Designing a nanobody against a bacterial DUF5758 protein

The target is a bacterial DUF5758 domain-containing protein, possibly a single domain of it: MQCPEEGSFIAYKKAKGLVVKLLIPDDAKRSSATSRKCRCDKAKVLEIMQPDKTTSNQTSVPSNYDPDFVYEVGKTVMVSDFEEDRFVECAAGIHFFITFDEAKKY

The starting binder is a nanobody of 117 residues: QVQLAESGGGLVQPGGSLRLSCSASGGIFGFIREGWYRQAPGKQRELVASISSYNGDKTNYADSVKGRFTISRDNVEKRVYLEMNNLKPEDTAVYYCNAKSDDGEYWGQGTQVTVSS

Predicted structure:
Amino acid sequence: MQCPEEGSFIAYKKAKGLVVKLLIPDDAKRSSATSRKCRCDKAKVLEIMQPDKTTSNQTSVPSNYDPDFVYEVGKTVMVSDFEEDRFVECAAGIHFFITFDEAKKY
Amino acid sequence: QVQLAESGGGLVQPGGSLRLSCSASGGIFGFIREGWYRQAPGKQRELVASISSYNGDKTNYADSVKGRFTISRDNVEKRVYLEMNNLKPEDTAVYYCNAKSDDGEYWGQGTQVTVSS
């Protein structure tokens, strides 16, 4: 499913076995990939969830491969130089899925 | 599938210079950190330099290369470079390009750098 072209929306990503609930704000750059995984340049962290959809006791979780890139409840993660063209390879971005179940299965 | 390709390795005399380049292909992924690692025979792979796509494109260097090596990124060509100056025999290693997304990590096949008289 493509992500919305305009407006804000809720999205999800997996990190360290938890699911991070994100708000993709209306001013975020966004791009659907050729797969179900999408990209954006910024996202506000709303909640860190367990796979059973309950709220985790953790208020932050680092990304799987870069411990300095941390998702913290109430804060916005950002990357610079986002490439909006979905066919330009190797561009900066924050990946997400539209649904909780897709993120959990990833 | 994302694939990274290094170029620019070779044989050089002590005090010489080389410029390594890394490009990526095979998919559309956002990277949050790119870098160079090296591995000498019988040693563990070690970070040489990295550059982030967050926090103002922060660079980090191993102490052994500070002041001699410079990492940079060309955002138009989508390439990452390692400029190596004043090379020493102890810089001899296979150099690997590395890229990290928020949910993945990718490695090149490596390029040999040999610093010898």
């Amino acid at each position: 499913m493509q992500c919305p072209e305009e407006g804000s929306f809720i999205a999800y990503k997996k990190a360290k076995g938890l699911v991070v609930k994100l708000l993709i704000p209306d001013d975020a750059k966004r791009s659907s990939a050729t797969s179900r995984k999408c990209r954006c340049d910024k996202a506000k962290v709303l909640e860190i969830m367990q796979p059973d959809k309950t709220t985790s006791n953790q208020t932050s979780v680092p990304s799987n491969y870069d411990p300095d890139f941390v998702y913290e409840v109430g804060k916005t993660v950002m990357v610079s130089d986002f490439e909006e063209d979905r066919f330009v390879e190797c561009a900066a971005g924050i990946h997400f899925f539209i649904t909780f179940d897709e993120a959990k299965k990833y | 599938q994302v694939q990274l390709a290094e170029s620019g390795g070779g044989l050089v005399q002590p005090g010489g210079s080389l410029r390594l380049s890394c490009s990526a292909s095979g998919g559309i992924f956002g990277f949050i950190r790119e870098g160079w690692y090296r591995q000498a025979p019988g040693k563990q792979r070690e970070l040489v330099a990295s550059i982030s796509s967050y926090n103002g494109d922060k660079t980090n260097y191993a102490d052994s290369v500070k002041g001699r090596f410079t990492i940079s990124r060309d955002n138009v060509e989508k390439r990452v470079y390692l400029e190596m100056n004043n090379l020493k025999p102890e810089d001899t290693a296979v150099y690997y390009c590395n890229a990290k997304s928020d949910d993945g990590e990718y490695w090149g096949q490596g390029t040999q750098v040999t610093v010898s008289s």

All structures and binding effects described here are computed predictions, not experimental findings. Residues are numbered sequentially along each chain rather than by an antibody scheme, and every replacement is in the binder.

At the start, all three binding loops touch the target. CDR1 lies along target R86, E89, C90, A91 and H95 and reaches the acidic D66 and D68. CDR2 meets that acidic patch and target S80, while CDR3 sits against target residues including K13, K37, Y65 and H95. The framework adds contacts with target D81 and C90.

The first mutant is G104S, at a CDR3 glycine that grazes target Y65. In which direction does it shift affinity?

Prediction: Neither; affinity is likely unchanged, and the starting design stays. The serine only brushes target Y65 and Y106, and a new backbone hydrogen bond between binder F31 and target G93 brings no evident gain.

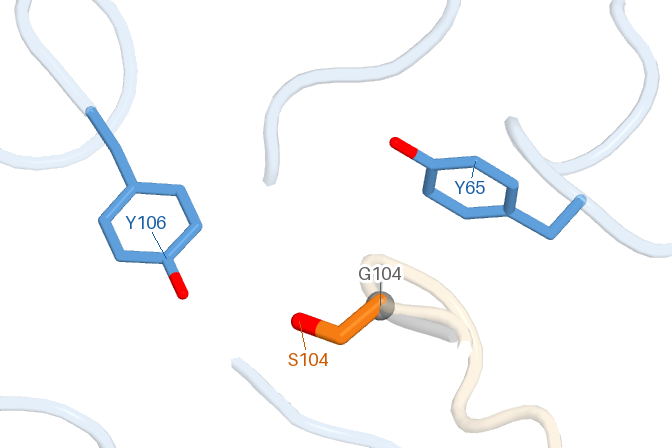
G104S beside target Y65 and Y106, with the old side chain gray, the new one orange and target residues blue. In every panel, a dashed line is a polar contact in that particular model; a bond that most other predictions lack is treated as absent in the text.

Binder F29 lies against target H95 and bonds to the A91 backbone, binder D57 hydrogen-bonds to target S80, and binder D103 forms a salt bridge with target K37. Is F29W+D57N+D103S likely to make the binder stickier?

Prediction: No, likely less sticky. The tryptophan rests on target D81, the asparagine hardly reaches S80, and the serine bonds to H95 in place of K37. Other binder contacts with target R86, E89 and C90 disappear, suggesting that CDR1 is displaced, though no single replacement can be blamed.

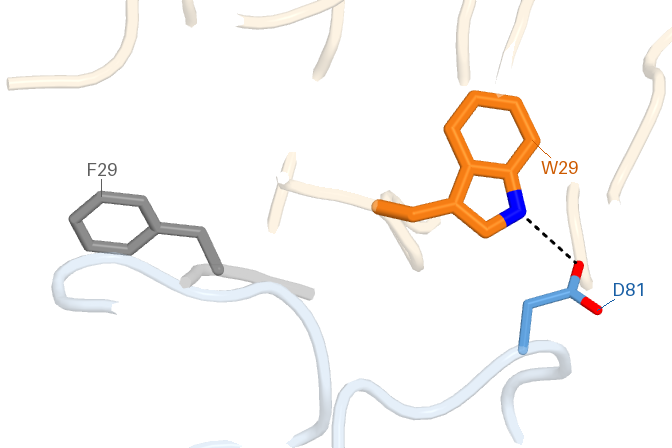
F29W near target D81, with the old binder laid onto the new pose.

Binder G30 bonds through its backbone to target A91 and H95, while binder D57 and D103 hold target S80 and K37. Does G30S+D57S+D103L strengthen the binder's hold?

Prediction: No, modelled binding gets weaker. Binder S30 meets target G93 and H95, and binder L103 lies against target K37, H95 and Y106. The new packing may not repay the bonds these positions lose to target A91, S80 and K37.

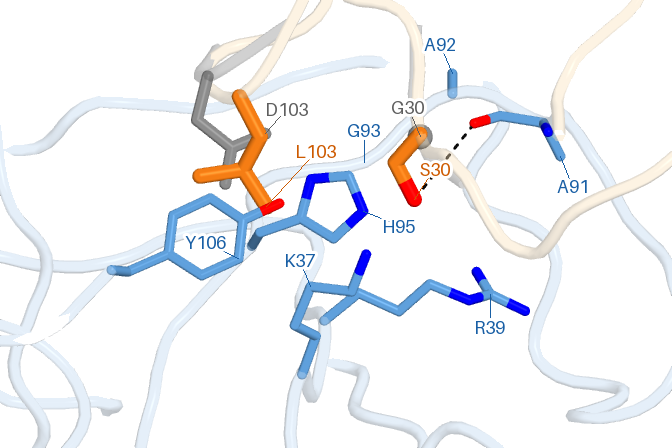
G30S and D103L among target K37, G93, H95 and Y106.

Binder I28 leans on target R86, binder S53 bonds through its backbone to target S80, and binder G104 grazes target Y65. If the binder carried I28E+S53L+G104S, would binding get stronger?

Prediction: Yes, it is expected to get stronger, and this becomes the best design so far. The leucine keeps the bonds to target S80 and adds packing on A92, the glutamate just reaches target K37, and the serine remains peripheral. Binder Y54 gains target V79, and CDR1 rearranges its backbone bonds. Added nonpolar contact and an acid near a lysine may both help, but their effects are not separated here.

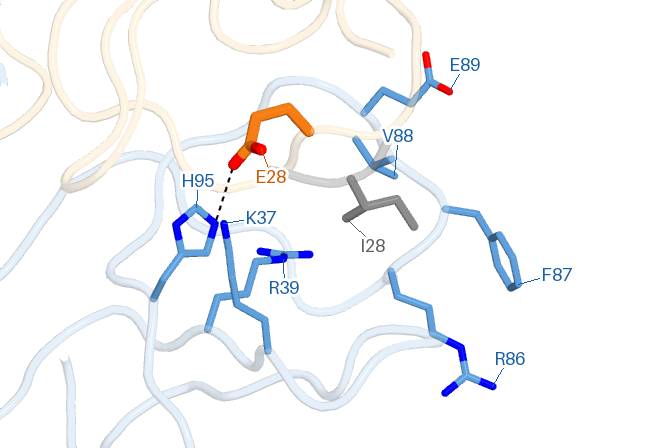
I28E with target K37, R39, R86 and E89.

Binder R33 forms salt bridges with target D66 and D68, and binder S101 skims target Y65 and H95. Binder D102 pairs with target K13 and hydrogen-bonds to Y71 and H95. Which way does R33L+S101K+D102G move affinity?

Prediction: Downward; affinity likely drops sharply. No reliable bound arrangement emerges, so new contacts cannot be described. Removing charge pairs from separate patches at once is a plausible cause.

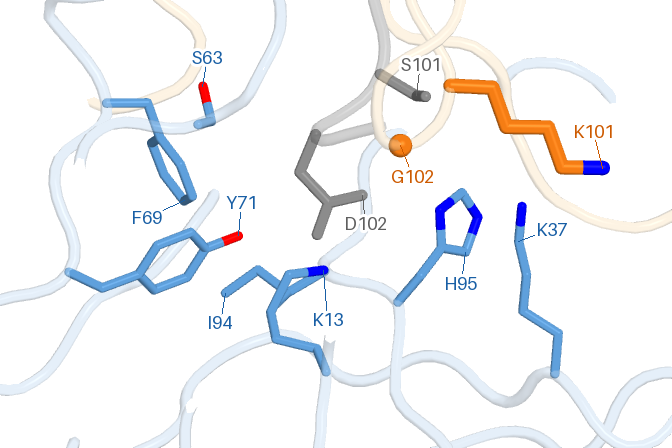
D102G and S101K laid onto the earlier pose, near target K13, Y71 and H95.

R33G alters only the arginine that pairs with target D66 and D68. Is it likely to make the binder stickier?

Prediction: No, likely far less sticky, and the binder cannot be placed with confidence. The acidic patch appears to need its positive partner, although glycine could also loosen the loop.

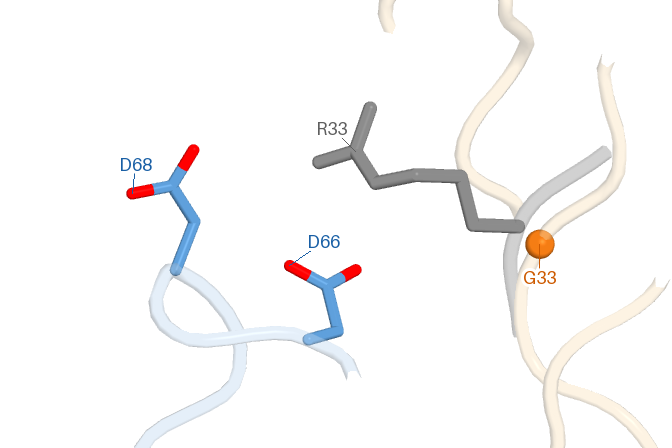
R33G opposite target D66 and D68.

D102I alters only the aspartate bonded to target K13, Y71 and H95. Does it strengthen the hold on the target?

Prediction: No, computed binding gets much weaker, with no trustworthy complex. Isoleucine has neither charge nor side-chain hydrogen bonding, so it probably leaves this polar site unsatisfied.

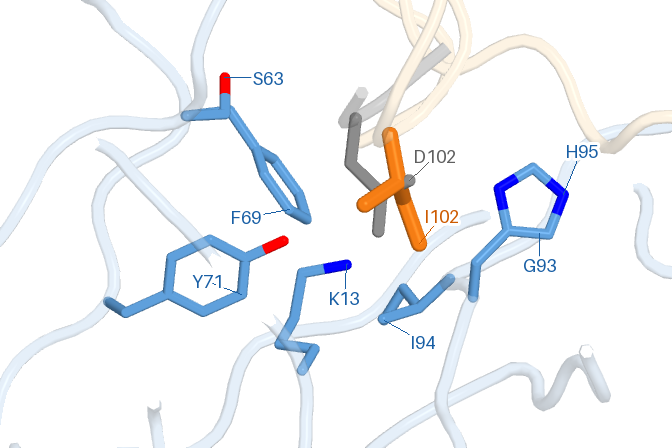
D102I laid onto the earlier pose, among target K13, Y71, I94 and H95.

Binder S104, carried in the best design so far, lightly touches target Y65. With S104M, would binding get stronger?

Prediction: No, it is expected to stay about the same, so serine remains. Binder D103 gains a hydrogen bond to target Y106, while binder K78 loses packing on target D81. Methionine itself only skims target Y65 and Y106, suggesting a tolerant edge position.

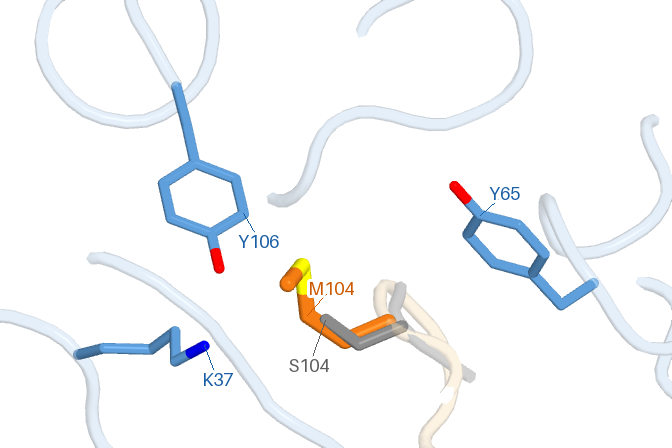
S104M beside target K37, Y65 and Y106.

Binder L53 touches target S80 and A92, binder D102 engages target K13, Y71 and H95, and binder S104 grazes target Y65. How does L53S+D102E+S104G affect recognition of the target?

Prediction: Modelled recognition suffers greatly, and the binder's placement is uncertain. Glutamate keeps the charge but may be too long for the site. Positions 53 and 104 also revert to their starting residues, so the cause is not isolated.

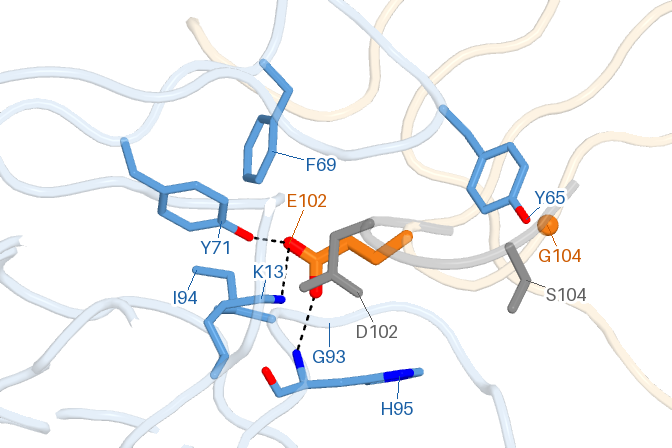
D102E and S104G with target K13, Y65, Y71 and H95.

In the best design so far, binder F29 in CDR1 rests on target E89. Would F29I help or hurt the interaction?

Prediction: It is expected to help, and this mutant becomes the best design so far. Isoleucine only brushes target K37, R39, C90, A91 and H95. The gains appear elsewhere: binder E28 adds packing and a hydrogen bond with target T34, and binder K78 meets target A91. The smaller side chain may let its neighbours settle closer.

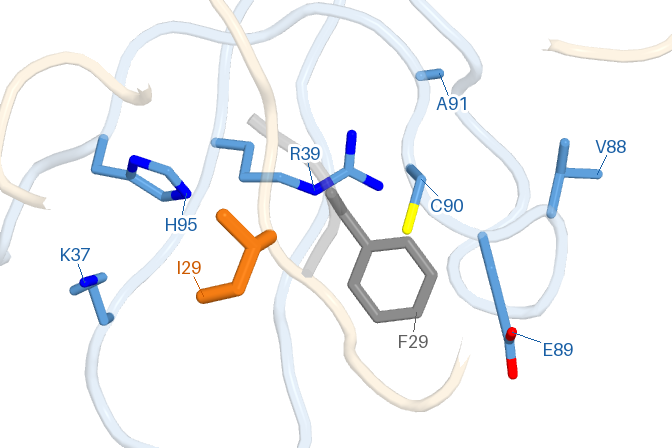
F29I among target K37, R39, E89, A91 and H95.

Binder I29 makes only light contact, and binder R33 pairs with target D66 and D68. Binder Y54 hydrogen-bonds to target D66 and lies against D68, F69 and V79. In which direction does I29L+R33W+Y54R shift affinity?

Prediction: Downward; affinity likely falls steeply, and no dependable pose results. Tryptophan cannot form the salt bridges, and an arginine at 54 apparently does not make up for them.

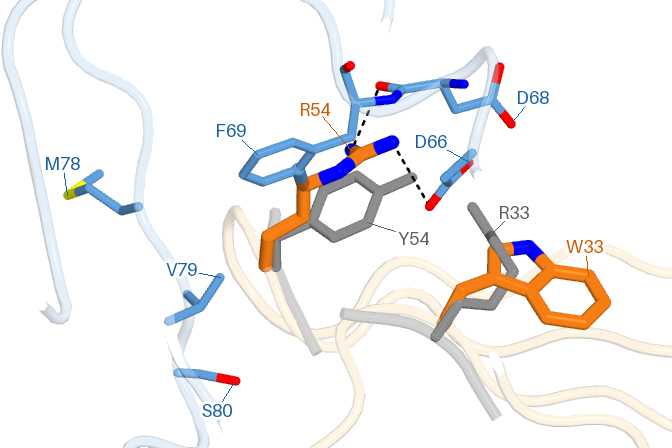
Y54R and R33W facing target D66, D68, F69 and V79.

Binder D57 in CDR2 hydrogen-bonds to target S80. Is D57Q likely to make the binder stickier?

Prediction: No, likely less sticky. Glutamine makes only glancing contact with target S80, and binder K78 loses packing on target E83. A short, charged acceptor seems to suit this serine, consistent with the same bond vanishing under asparagine and serine earlier.

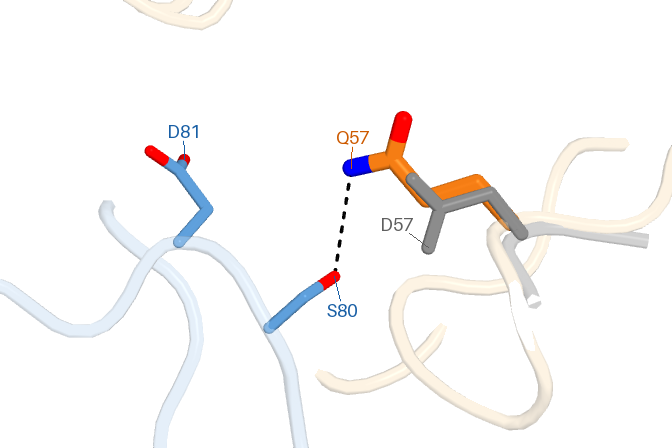
D57Q beside target S80 and D81.

Binder E28 bonds to target T34, binder I29 skims the target around C90, and binder D102 engages target K13, Y71 and H95. Does E28I+I29F+D102E strengthen the binder's hold?

Prediction: No, modelled binding gets much weaker. The isoleucine turns to target R86 and F87, and the phenylalanine makes little contact. Binder E102 keeps its links to target K13 and H95 and adds backbone bonds to N64 and Y65, but loses Y71. Poorer geometry there may compound the reversal of the CDR1 replacements.

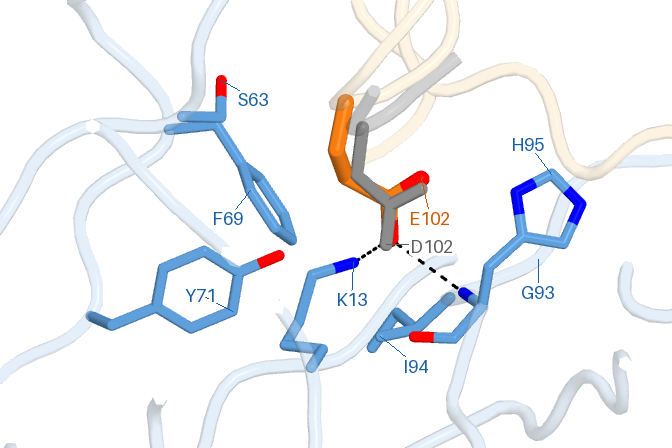
D102E among target K13, S63, Y71 and H95.

Binder E28 lies against target A33 and T34, hydrogen-bonding to the threonine's backbone and side chain. If the binder carried E28I alone, would binding get stronger?

Prediction: No, it is expected to weaken instead. Isoleucine rests on target R86 and F87, which seems a poor exchange for the T34 bonds. The loss is smaller than in the previous mutant, implying that I29F, D102E or both add harm there.

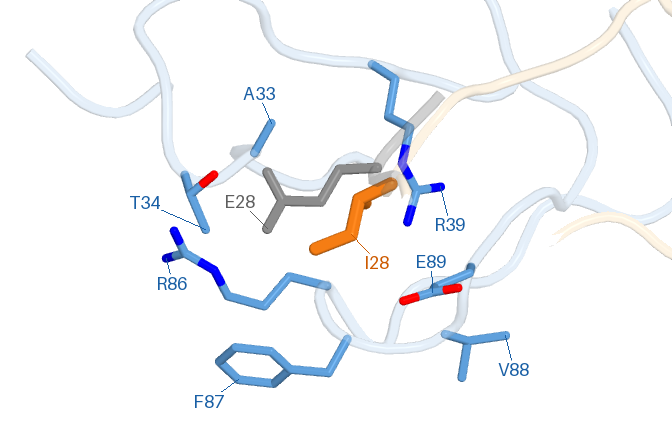
E28I with target A33, T34, R86 and F87.

Binder Y54 bonds to target D66 and spreads across D68, F69 and V79. What does Y54N do to recognition of the target?

Prediction: Computed recognition suffers badly. Asparagine retains only the contact with target F69, and a new contact between binder N55 and target M78 does not compensate. A small polar side chain probably cannot span the surface that tyrosine covers.

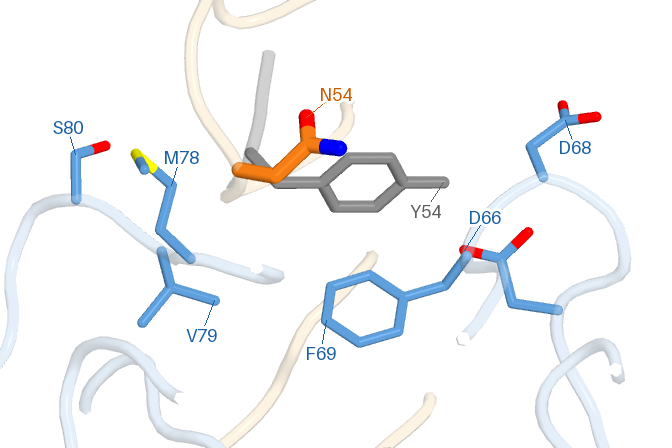
Y54N against target D66, D68, F69 and V79.

Binder G30 bonds through its backbone to target H95, binder R33 pairs with target D66 and D68, and binder D57 bonds to target S80. Would G30V+R33N+D57L help or hurt?

Prediction: It is expected to hurt severely. Valine presses against target R39, A92, G93 and H95, asparagine scarcely reaches D66, and leucine touches S80 without bonding. Binder L53 also loses target A92. The missing salt bridges probably matter, given R33G, and valine may crowd the loop.

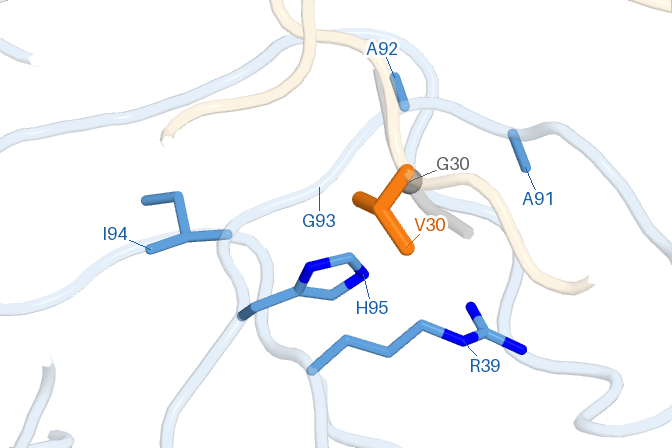
G30V among target R39, A92, G93 and H95.

Binder G27 grazes target E89 and C90, binder G30 bonds to target H95, and binder Y54 bonds to target D66. Which way does G27L+G30R+Y54F shift affinity?

Prediction: Downward; affinity likely drops a long way, with no credible bound structure. Bulky replacements for the glycines may distort CDR1, and phenylalanine lacks tyrosine's hydroxyl, but these effects cannot be told apart.

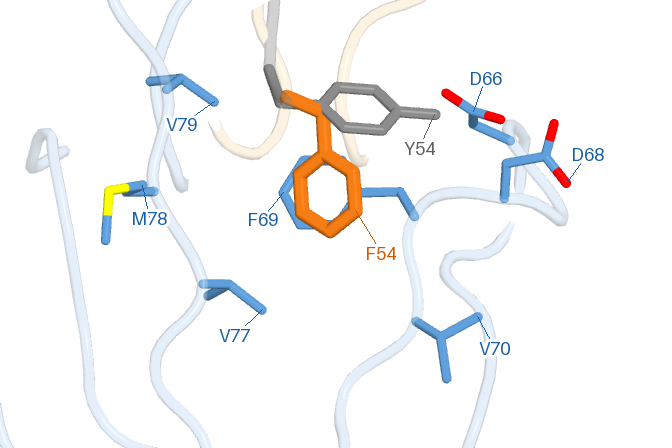
Y54F beside target D66, D68, F69 and V79.

Binder F31 rests on target C90 and pairs with the backbone of A91 and G93. Binder L53 bonds to target S80, and binder D102 to target K13, Y71 and H95. Is F31Y+L53P+D102L likely to make the binder stickier?

Prediction: No, likely far less sticky, and the pose is unresolved. Leucine at 102 may be enough to explain this, judging by D102I. Proline also removes a backbone hydrogen-bond donor, while the tyrosine's effect is unknown.

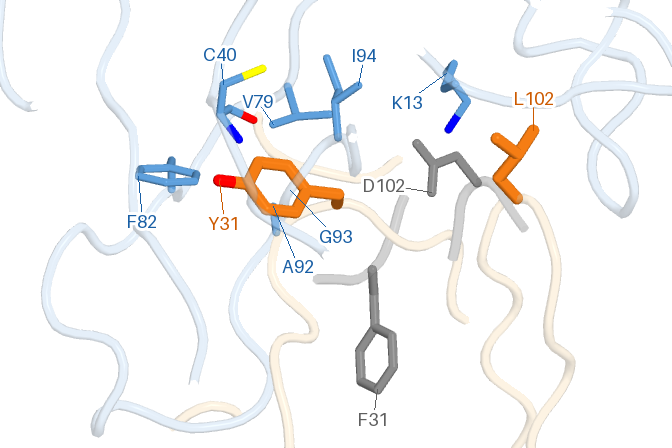
D102L and F31Y laid onto the earlier pose, near target K13, A92, G93 and I94.

The best design overall carries I28E+F29I+S53L+G104S. It is predicted to bind far better than the start, with moderate confidence in its modelled interface. Its sequence is: QVQLAESGGGLVQPGGSLRLSCSASGGEIGFIREGWYRQAPGKQRELVASISLYNGDKTNYADSVKGRFTISRDNVEKRVYLEMNNLKPEDTAVYYCNAKSDDSEYWGQGTQVTVSS

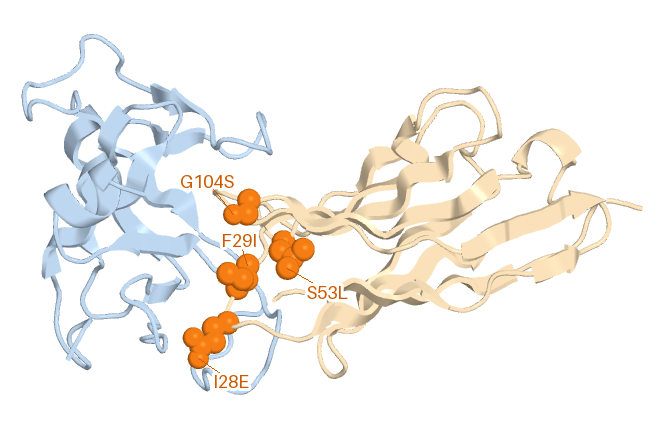
The final complex, with the target pale blue, the binder pale orange and side chains that differ from the start as orange spheres.

The predictions favor a binder built around R33, Y54 and D102, where single replacements cause large losses. Position 33 calls for a long positive side chain facing target D66 and D68, and position 54 for a large aromatic one that covers target F69 and V79 and can bond to D66. Position 102 calls for a short acid at target K13, Y71 and H95. Even glutamate fares poorly there, though it appears only alongside other replacements.

Around this core, the predictions favor glutamate at binder position 28 for target T34, isoleucine over phenylalanine at 29, and aspartate at 57 for target S80. Leucine at 53 may add useful packing on target A92, while binder position 104 accepts glycine, serine or methionine. Keeping binder G27, G30 and D103 looks prudent, on evidence from combined mutants only. Above all, the predictions argue against trading salt bridges and hydrogen bonds for nonpolar bulk.